Tetratricopeptide repeat protein 32 from neognath birds is the target, and the sequence used here may cover only one of its domains. The site is a largely helical surface on which alanines and other aliphatic residues lie among polar and acidic side chains.

Target sequence: MQREAAAGGTTELLAAAHAQFAARQFAEAEELYSRFIAGSAGTDRDLATALNNRGQIKYLRVDFDAAMEDYTAAIQSQPAFEVPYYNRGLVLYRYGVWRLSLMGLQLGTG

The binder is a 113-residue nanobody with this starting sequence: EVQLVESGGGVVQPGGSLRLSCVASRIIGRLLLMAWYRQTPGNQRDWLATIDSRGTTYYADSVKGRFTVSRDNAKNTVYLQMNSLRPEDTALYYCRDIPRNYWGQGTLVTVSS

Predicted starting complex, target first:
Amino acid sequence: MQREAAAGGTTELLAAAHAQFAARQFAEAEELYSRFIAGSAGTDRDLATALNNRGQIKYLRVDFDAAMEDYTAAIQSQPAFEVPYYNRGLVLYRYGVWRLSLMGLQLGTG
Amino acid sequence: EVQLVESGGGVVQPGGSLRLSCVASRIIGRLLLMAWYRQTPGNQRDWLATIDSRGTTYYADSVKGRFTVSRDNAKNTVYLQMNSLRPEDTALYYCRDIPRNYWGQGTLVTVSS
Repeated sequence: MQREAAAGGTTELLAAAHAQFAARQFAEAEELYSRFIAGSAGTDRDLATALNNRGQIKYLRVDFDAAMEDYTAAIQSQPAFEVPYYNRGLVLYRYGVWRLSLMGLQLGTG
Repeated sequence: EVQLVESGGGVVQPGGSLRLSCVASRIIGRLLLMAWYRQTPGNQRDWLATIDSRGTTYYADSVKGRFTVSRDNAKNTVYLQMNSLRPEDTALYYCRDIPRNYWGQGTLVTVSS
């Protein structure tokens, strides 16, 4: 995390993260989103977007549990934001309808 | 609304250790991303460490190797173990519920040489 950039560059940090994500530089994008999330004093929408997009990066590498965490945090930050709800649905589909019986549905995960 | 209370601050000699606690109450749902920050007078809060609900941790370079964040989900508590403390670690330490954007009131750590 760059301390000097966090002071006045929060919007610039998010824009850089989006650019790296669009360029499919996923490791760099994830680092930048993580810095934004940690330093964010910004709007609930920007925080939710960063969490959702970081979740998508984790989804792409098939880290479904980590993706679910970021999507759920995005929902917690901005409950009216529809995208992470949809993305959680994709994880449940990919995680496999067939595997629900093996893993069970544990109480307390929501 | 969520209430966060930090504790465990105090006066310690350089090279010493402290363990901070952050207890959350009045929670609806569960704690997800939690983080620790510190602040010196006249400066912005500096991010130190983040921990997700699964226990995955991330650290600022300035504290990596010296500070360890951990959590006890059954107690809705997050901890910061601080080792090898230096005078420049003197600050108010805050915990934050990142998604809900709630902050505690802070606990003071003084490292006196």

Numbering runs sequentially along each chain and follows no antibody scheme. Every structure and every verdict on binding comes from computation, not measurement. Each mutant is made from, and compared with, the baseline, meaning the best design so far.

## Mutant 1: Leu32Gln

Carrying Leu32Gln in CDR1, the binder is predicted to attach less firmly. Leucine rests against target Glu69, Thr72 and Ala73, whereas glutamine only grazes the helix. The polar amide seems a poor replacement for that packing.

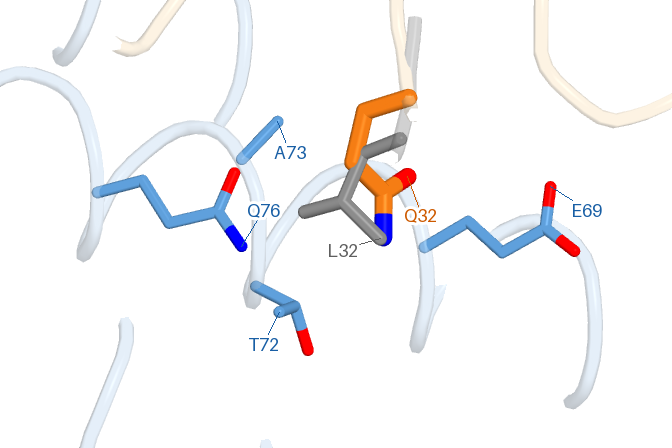
Leu32Gln beside target Glu69, Thr72, Ala73 and Gln76, with the old side chain gray, the new one orange and the target blue. In every panel, a dashed line is a polar contact in that particular model; the discussion ignores those that don't recur across predictions.

## Mutant 2: Pro99Val

The modelled interface after Pro99Val, in CDR3, is far less stable. Proline lies against target Ala73 and Gln76, but with valine the binder cannot be placed reliably. The ring, which restricts backbone rotation, may be shaping the loop.

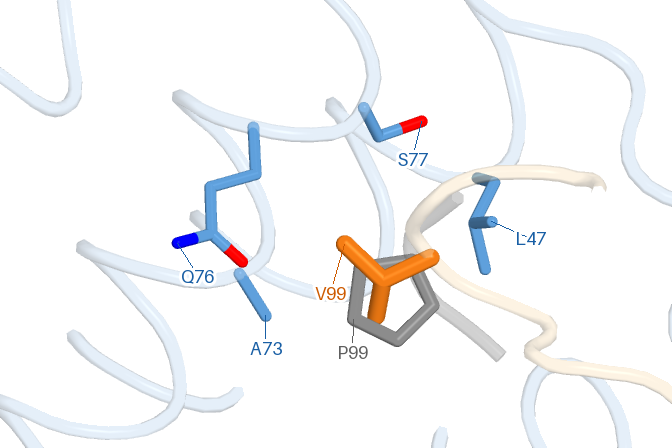
Pro99Val with target Leu47, Ala73, Gln76 and Ser77.

## Mutant 3: Leu33Tyr and Arg54Asn

Given Leu33Tyr in CDR1 and Arg54Asn in CDR2, the nanobody is expected to bind worse. Tyrosine replaces glancing contacts with packing against target Leu51 and Ala73 and a hydrogen bond to Asp70. However, asparagine gives up arginine's contact with target Asp65 and Ala66, and binder Leu32 no longer packs against target Glu69. Neither substitution can be blamed alone.

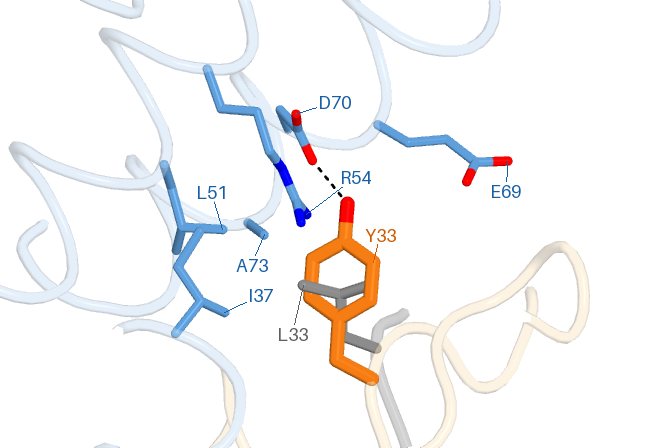
Leu33Tyr with target Ile37, Leu51, Arg54, Glu69, Asp70 and Ala73.

## Mutant 4: Pro99Ala

With Pro99Ala, predicted affinity falls. Alanine still meets target Ala73 and Gln76, so the contacts do not explain the loss. It is consistent with proline contributing rigidity as well as surface.

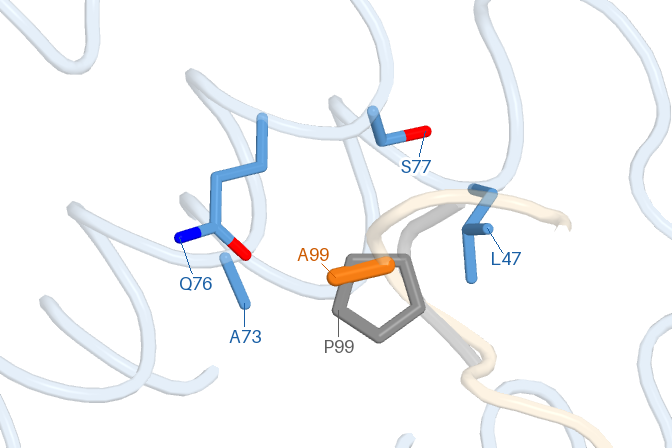
Pro99Ala with target Leu47, Ala73, Gln76 and Ser77.

## Mutant 5: Pro99His

With Pro99His in place, computed binding is much weaker than for the baseline. No dependable binding arrangement emerges. A larger, polar side chain probably fits poorly against target Ala73 and Gln76, and proline's backbone restraint is gone too.

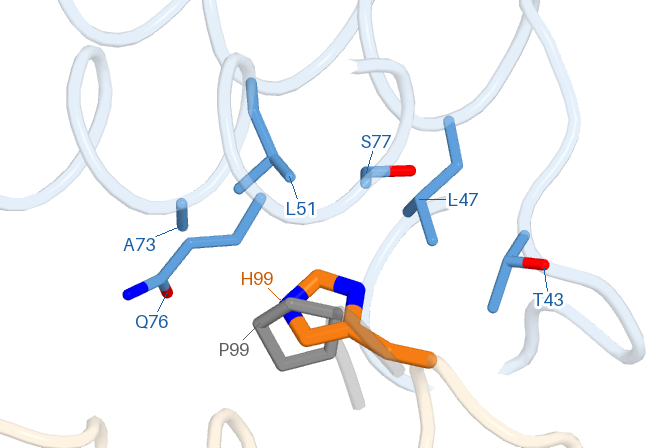
Pro99His with target Thr43, Leu47, Leu51, Ala73, Gln76 and Ser77.

## Mutant 6: Leu32Tyr and Ile98Lys

Carrying Leu32Tyr and Ile98Lys, the binder is predicted to attach about as firmly as before. Tyrosine keeps target Glu69 and Thr72 and exchanges Ala73 for Gln76. In CDR3, lysine trades packing against target Leu47 for hydrogen bonds to the backbone of Ile37, Ala38 and Gly39. Binder Arg96 and Pro99 lose their respective contacts with target Ser40 and Gln76. Gains and losses may cancel, and the pair is not kept.

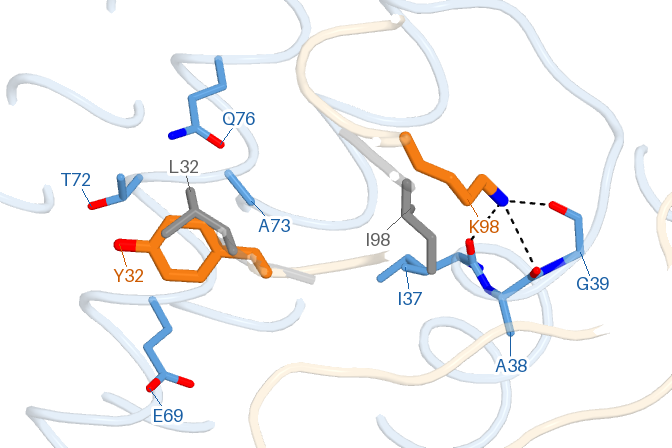
Leu32Tyr and Ile98Lys with target Ile37, Ala38, Gly39, Glu69, Thr72, Ala73 and Gln76.

## Mutant 7: Asp52Gly

After Asp52Gly in CDR2, the modelled interface is about as stable as before. Glycine removes a negative charge close to target Glu69, but the binder shifts, and both its residues 52 and 32 stop packing against that glutamate. Lost contact plausibly offsets the relief from repulsion, and aspartate stays.

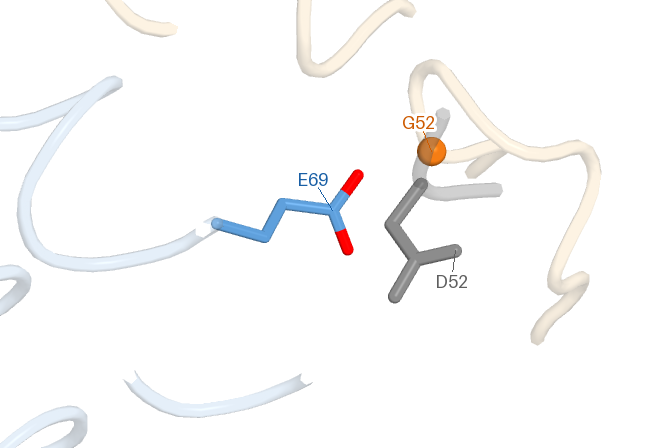
Asp52Gly with target Glu69.

## Mutant 8: Arg96Pro

Given Arg96Pro in CDR3, the nanobody is expected to bind much as before. Arginine's hydrogen bond to the target Ser40 backbone disappears, but the binder moves and its Tyr37 bonds to the backbone of target Gly39 and meets Ala41, perhaps in compensation. Binder Arg54 also replaces Leu32 against target Glu69. The starting design remains the baseline.

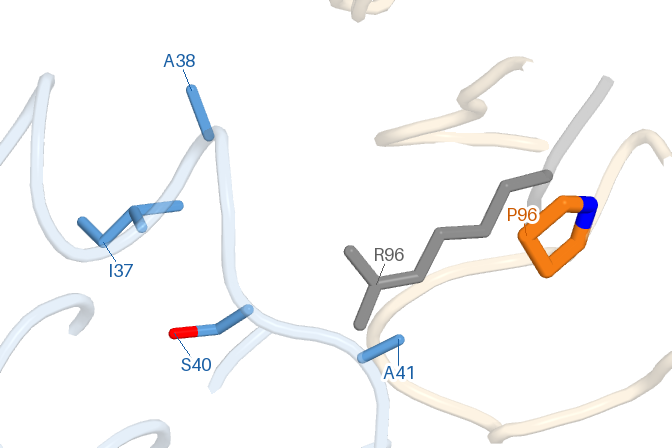
Arg96Pro with target Ile37, Ala38, Ser40 and Ala41.

## Mutant 9: Tyr58Phe

With Tyr58Phe in CDR2, predicted affinity rises. The substitution removes only a hydroxyl, and neither ring holds a steady contact with the target at this stage, so the contacts leave the gain unexplained. Phe58 joins the baseline.

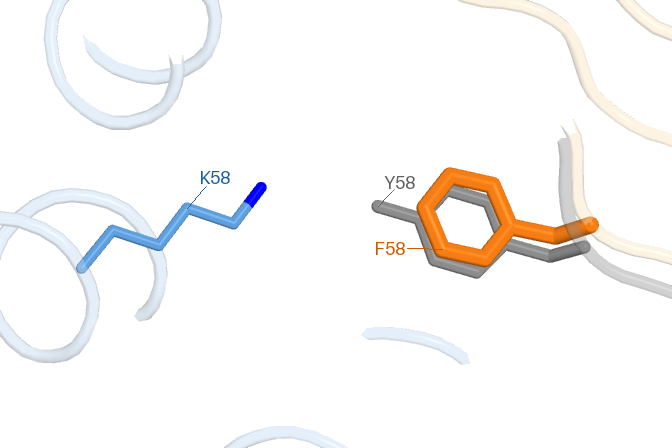
Binder Tyr58Phe with target Lys58.

## Mutant 10: Leu33Ile and Ile98Lys

With Leu33Ile and Ile98Lys in place, computed binding is stronger than for the baseline. Binder residue 33 still only brushes the target, while lysine exchanges contact with target Leu47 for hydrogen bonds to the backbone of Ile37 and Ala38. Carbonyls near the end of a helix are natural partners for its ammonium group.

The binder also resettles. Its Trp47 and Thr50 take over from Tyr37 in bonding to the target Ala38 backbone. Its Arg30 and Leu32 let go of target Gln76, and the arginine forms a salt bridge with target Glu69. Both substitutions are carried forward, though their contributions cannot be separated.

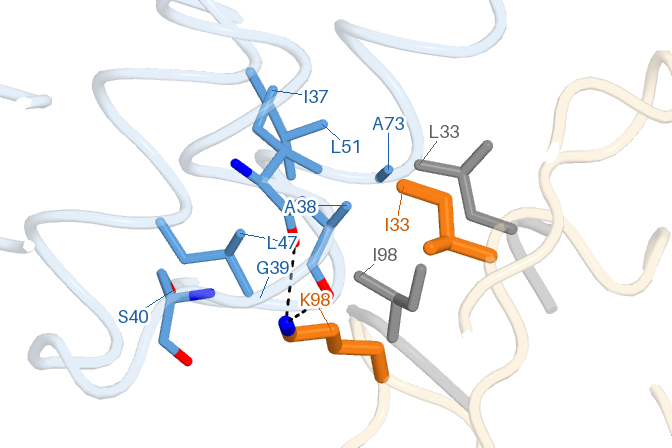
Leu33Ile and Ile98Lys with target Ile37, Ala38, Gly39, Ser40, Leu47, Leu51 and Ala73.

## Mutant 11: Ser53Arg

Carrying Ser53Arg in CDR2, the binder is predicted to attach with roughly equal firmness. Serine's hydrogen bond to target Glu69 becomes a salt bridge, but binder Arg30 loses its own bridge to that carboxylate. One arginine apparently just displaces another, and the baseline is unchanged.

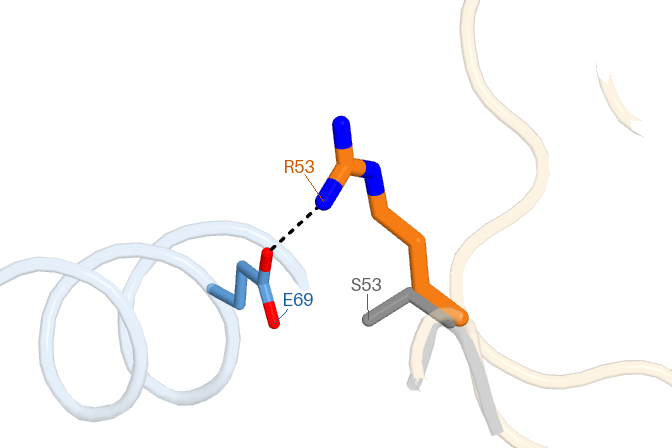
Ser53Arg with target Glu69.

## Mutant 12: Tyr59His

The modelled interface after Tyr59His, in CDR2, is about as stable as before. Tyrosine merely skims target Arg3, Glu4 and Ala5, and histidine makes no lasting contact. Although the binder shifts, little seems to depend on this side chain, and tyrosine is retained.

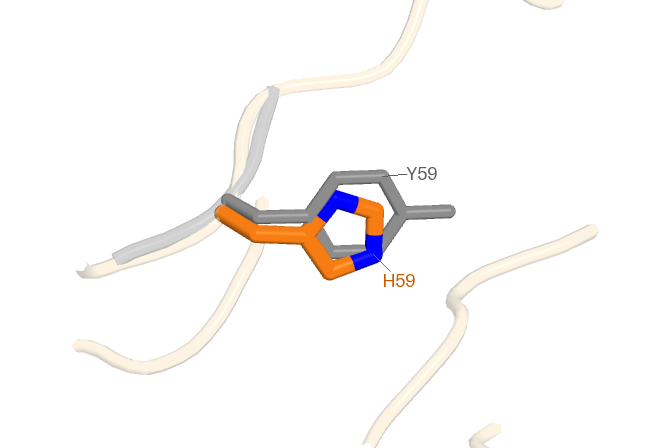
Tyr59His, with no target residue near enough to draw.

## Mutant 13: Thr50Gly

Given Thr50Gly in CDR2, the nanobody is expected to bind far worse. Threonine both presses against target Ala38 and hydrogen-bonds to its backbone, while glycine hardly reaches it. Binder Lys98 loses its bond to the same alanine. New packing by binder Ile33 and Trp47 apparently cannot replace this polar network.

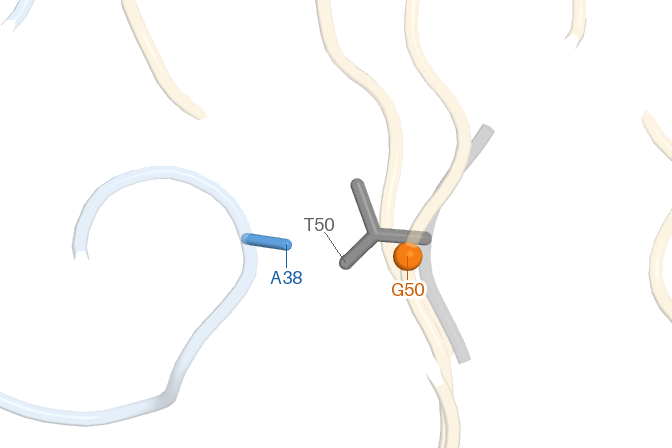
Thr50Gly with target Ala38.

## Mutant 14: Arg54Asn and Pro99Tyr

With Arg54Asn and Pro99Tyr, predicted affinity falls steeply. In the baseline, the arginine touches target Ala66 and forms a salt bridge with Glu69. The proline sits against target Ala73 and Gln76 and shares a backbone-to-backbone hydrogen bond with Ser77. The mutant has no trustworthy placement. Earlier single substitutions suggest that losing proline could suffice, but asparagine may contribute.

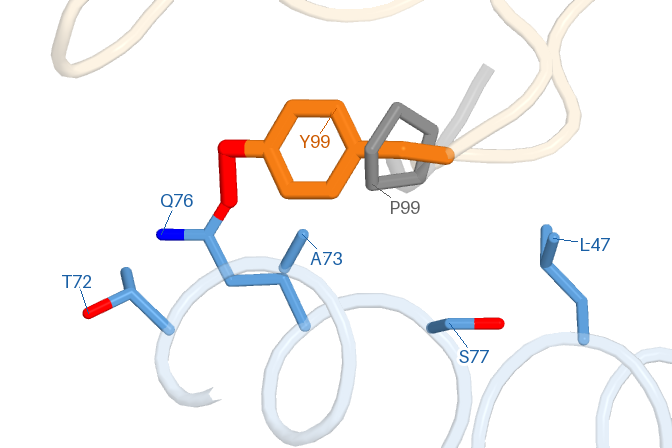
Pro99Tyr with target Leu47, Thr72, Ala73, Gln76 and Ser77.

## Mutant 15: Pro99Leu

With Pro99Leu in place, computed binding is much weaker than for the baseline. Leucine keeps target Ala73 but loses Gln76 and the backbone bond to Ser77. Binder Leu32 and Arg100 also lose packing along that helix, suggesting a disturbance that spreads beyond one residue.

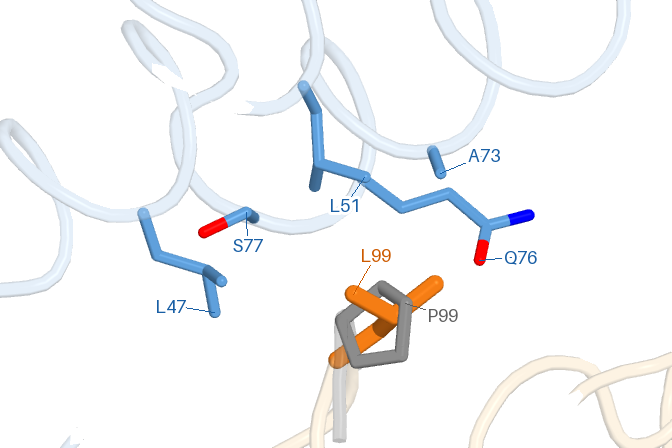
Pro99Leu with target Leu47, Leu51, Ala73, Gln76 and Ser77.

## Mutant 16: Ser53Ile

Carrying Ser53Ile, the binder is predicted to attach more firmly. A hydrogen bond to target Glu69 gives way to packing against the same residue, and the binder adjusts its position. With binder Arg30 and Arg54 already pairing with the carboxylate, covering the glutamate's aliphatic stem may be worth more than another polar partner. Ile53 joins the baseline.

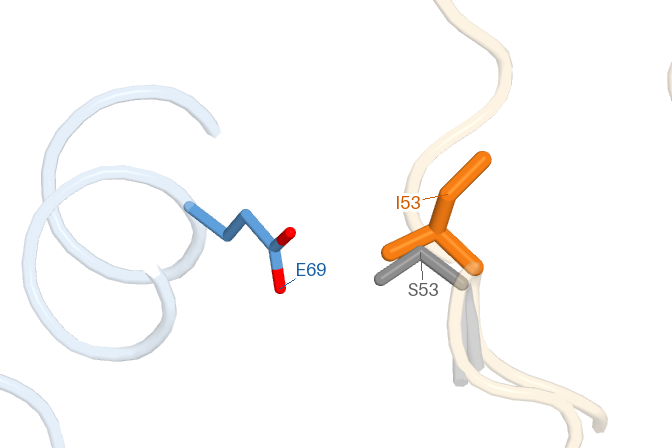
Ser53Ile with target Glu69.

## Mutant 17: Pro99Leu alongside Ile53

On this new baseline, the modelled interface after Pro99Leu is far less stable. Leucine now contacts target Ala73, Gln76 and Ser77, yet the backbone bond to the serine is again missing, and binder Arg30 and Ile53 lose their hold on target Glu69. Local packing seems unable to stand in for proline's geometry.

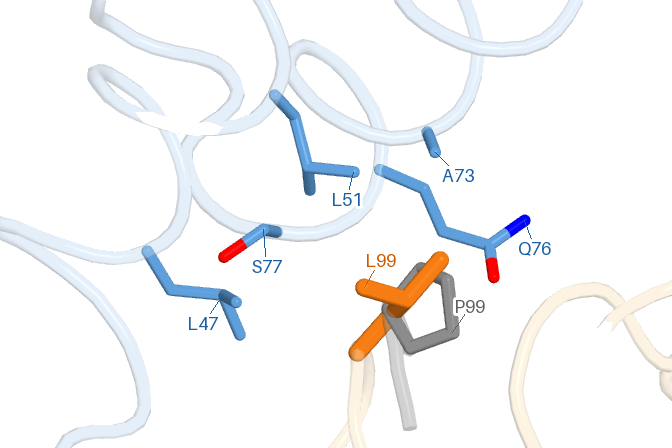
Pro99Leu with target Leu47, Leu51, Ala73, Gln76 and Ser77.

## What the target favors

The best design combines Leu33Ile, Ser53Ile, Tyr58Phe and Ile98Lys. It is predicted to bind far better than the starting nanobody, with a confidently modelled interface.

Final sequence: EVQLVESGGGVVQPGGSLRLSCVASRIIGRLLIMAWYRQTPGNQRDWLATIDIRGTTFYADSVKGRFTVSRDNAKNTVYLQMNSLRPEDTALYYCRDKPRNYWGQGTLVTVSS

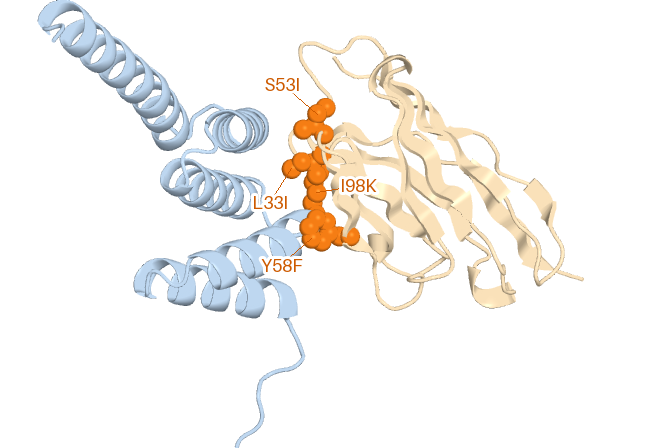
The final complex, with the target pale blue, the binder pale orange and side chains that differ from the start as orange spheres.

The predictions favor a binder that holds two patches. Around target Ala38, they favor hydrogen-bond donors to the backbone, supplied by binder Trp47, Thr50 and Lys98, together with the nonpolar ring of binder Phe58, which in the final complex lies against target Ser34 and Ala38. Along the target helix from Ala66 to Ser77, they favor both charge pairing and packing. Binder Arg30 and Arg54 bridge to target Glu69 while binder Ile53 covers it. Binder Leu32 offers a nonpolar surface to target Thr72 and Ala73, and binder Pro99 and Arg100 hold the end of the helix.

The predictions argue most consistently against replacing binder Pro99, whether with a smaller residue or a larger one. They also disfavor stripping the side chain from binder Thr50 or putting glutamine at position 32, and they give no reward for crowding another arginine around target Glu69.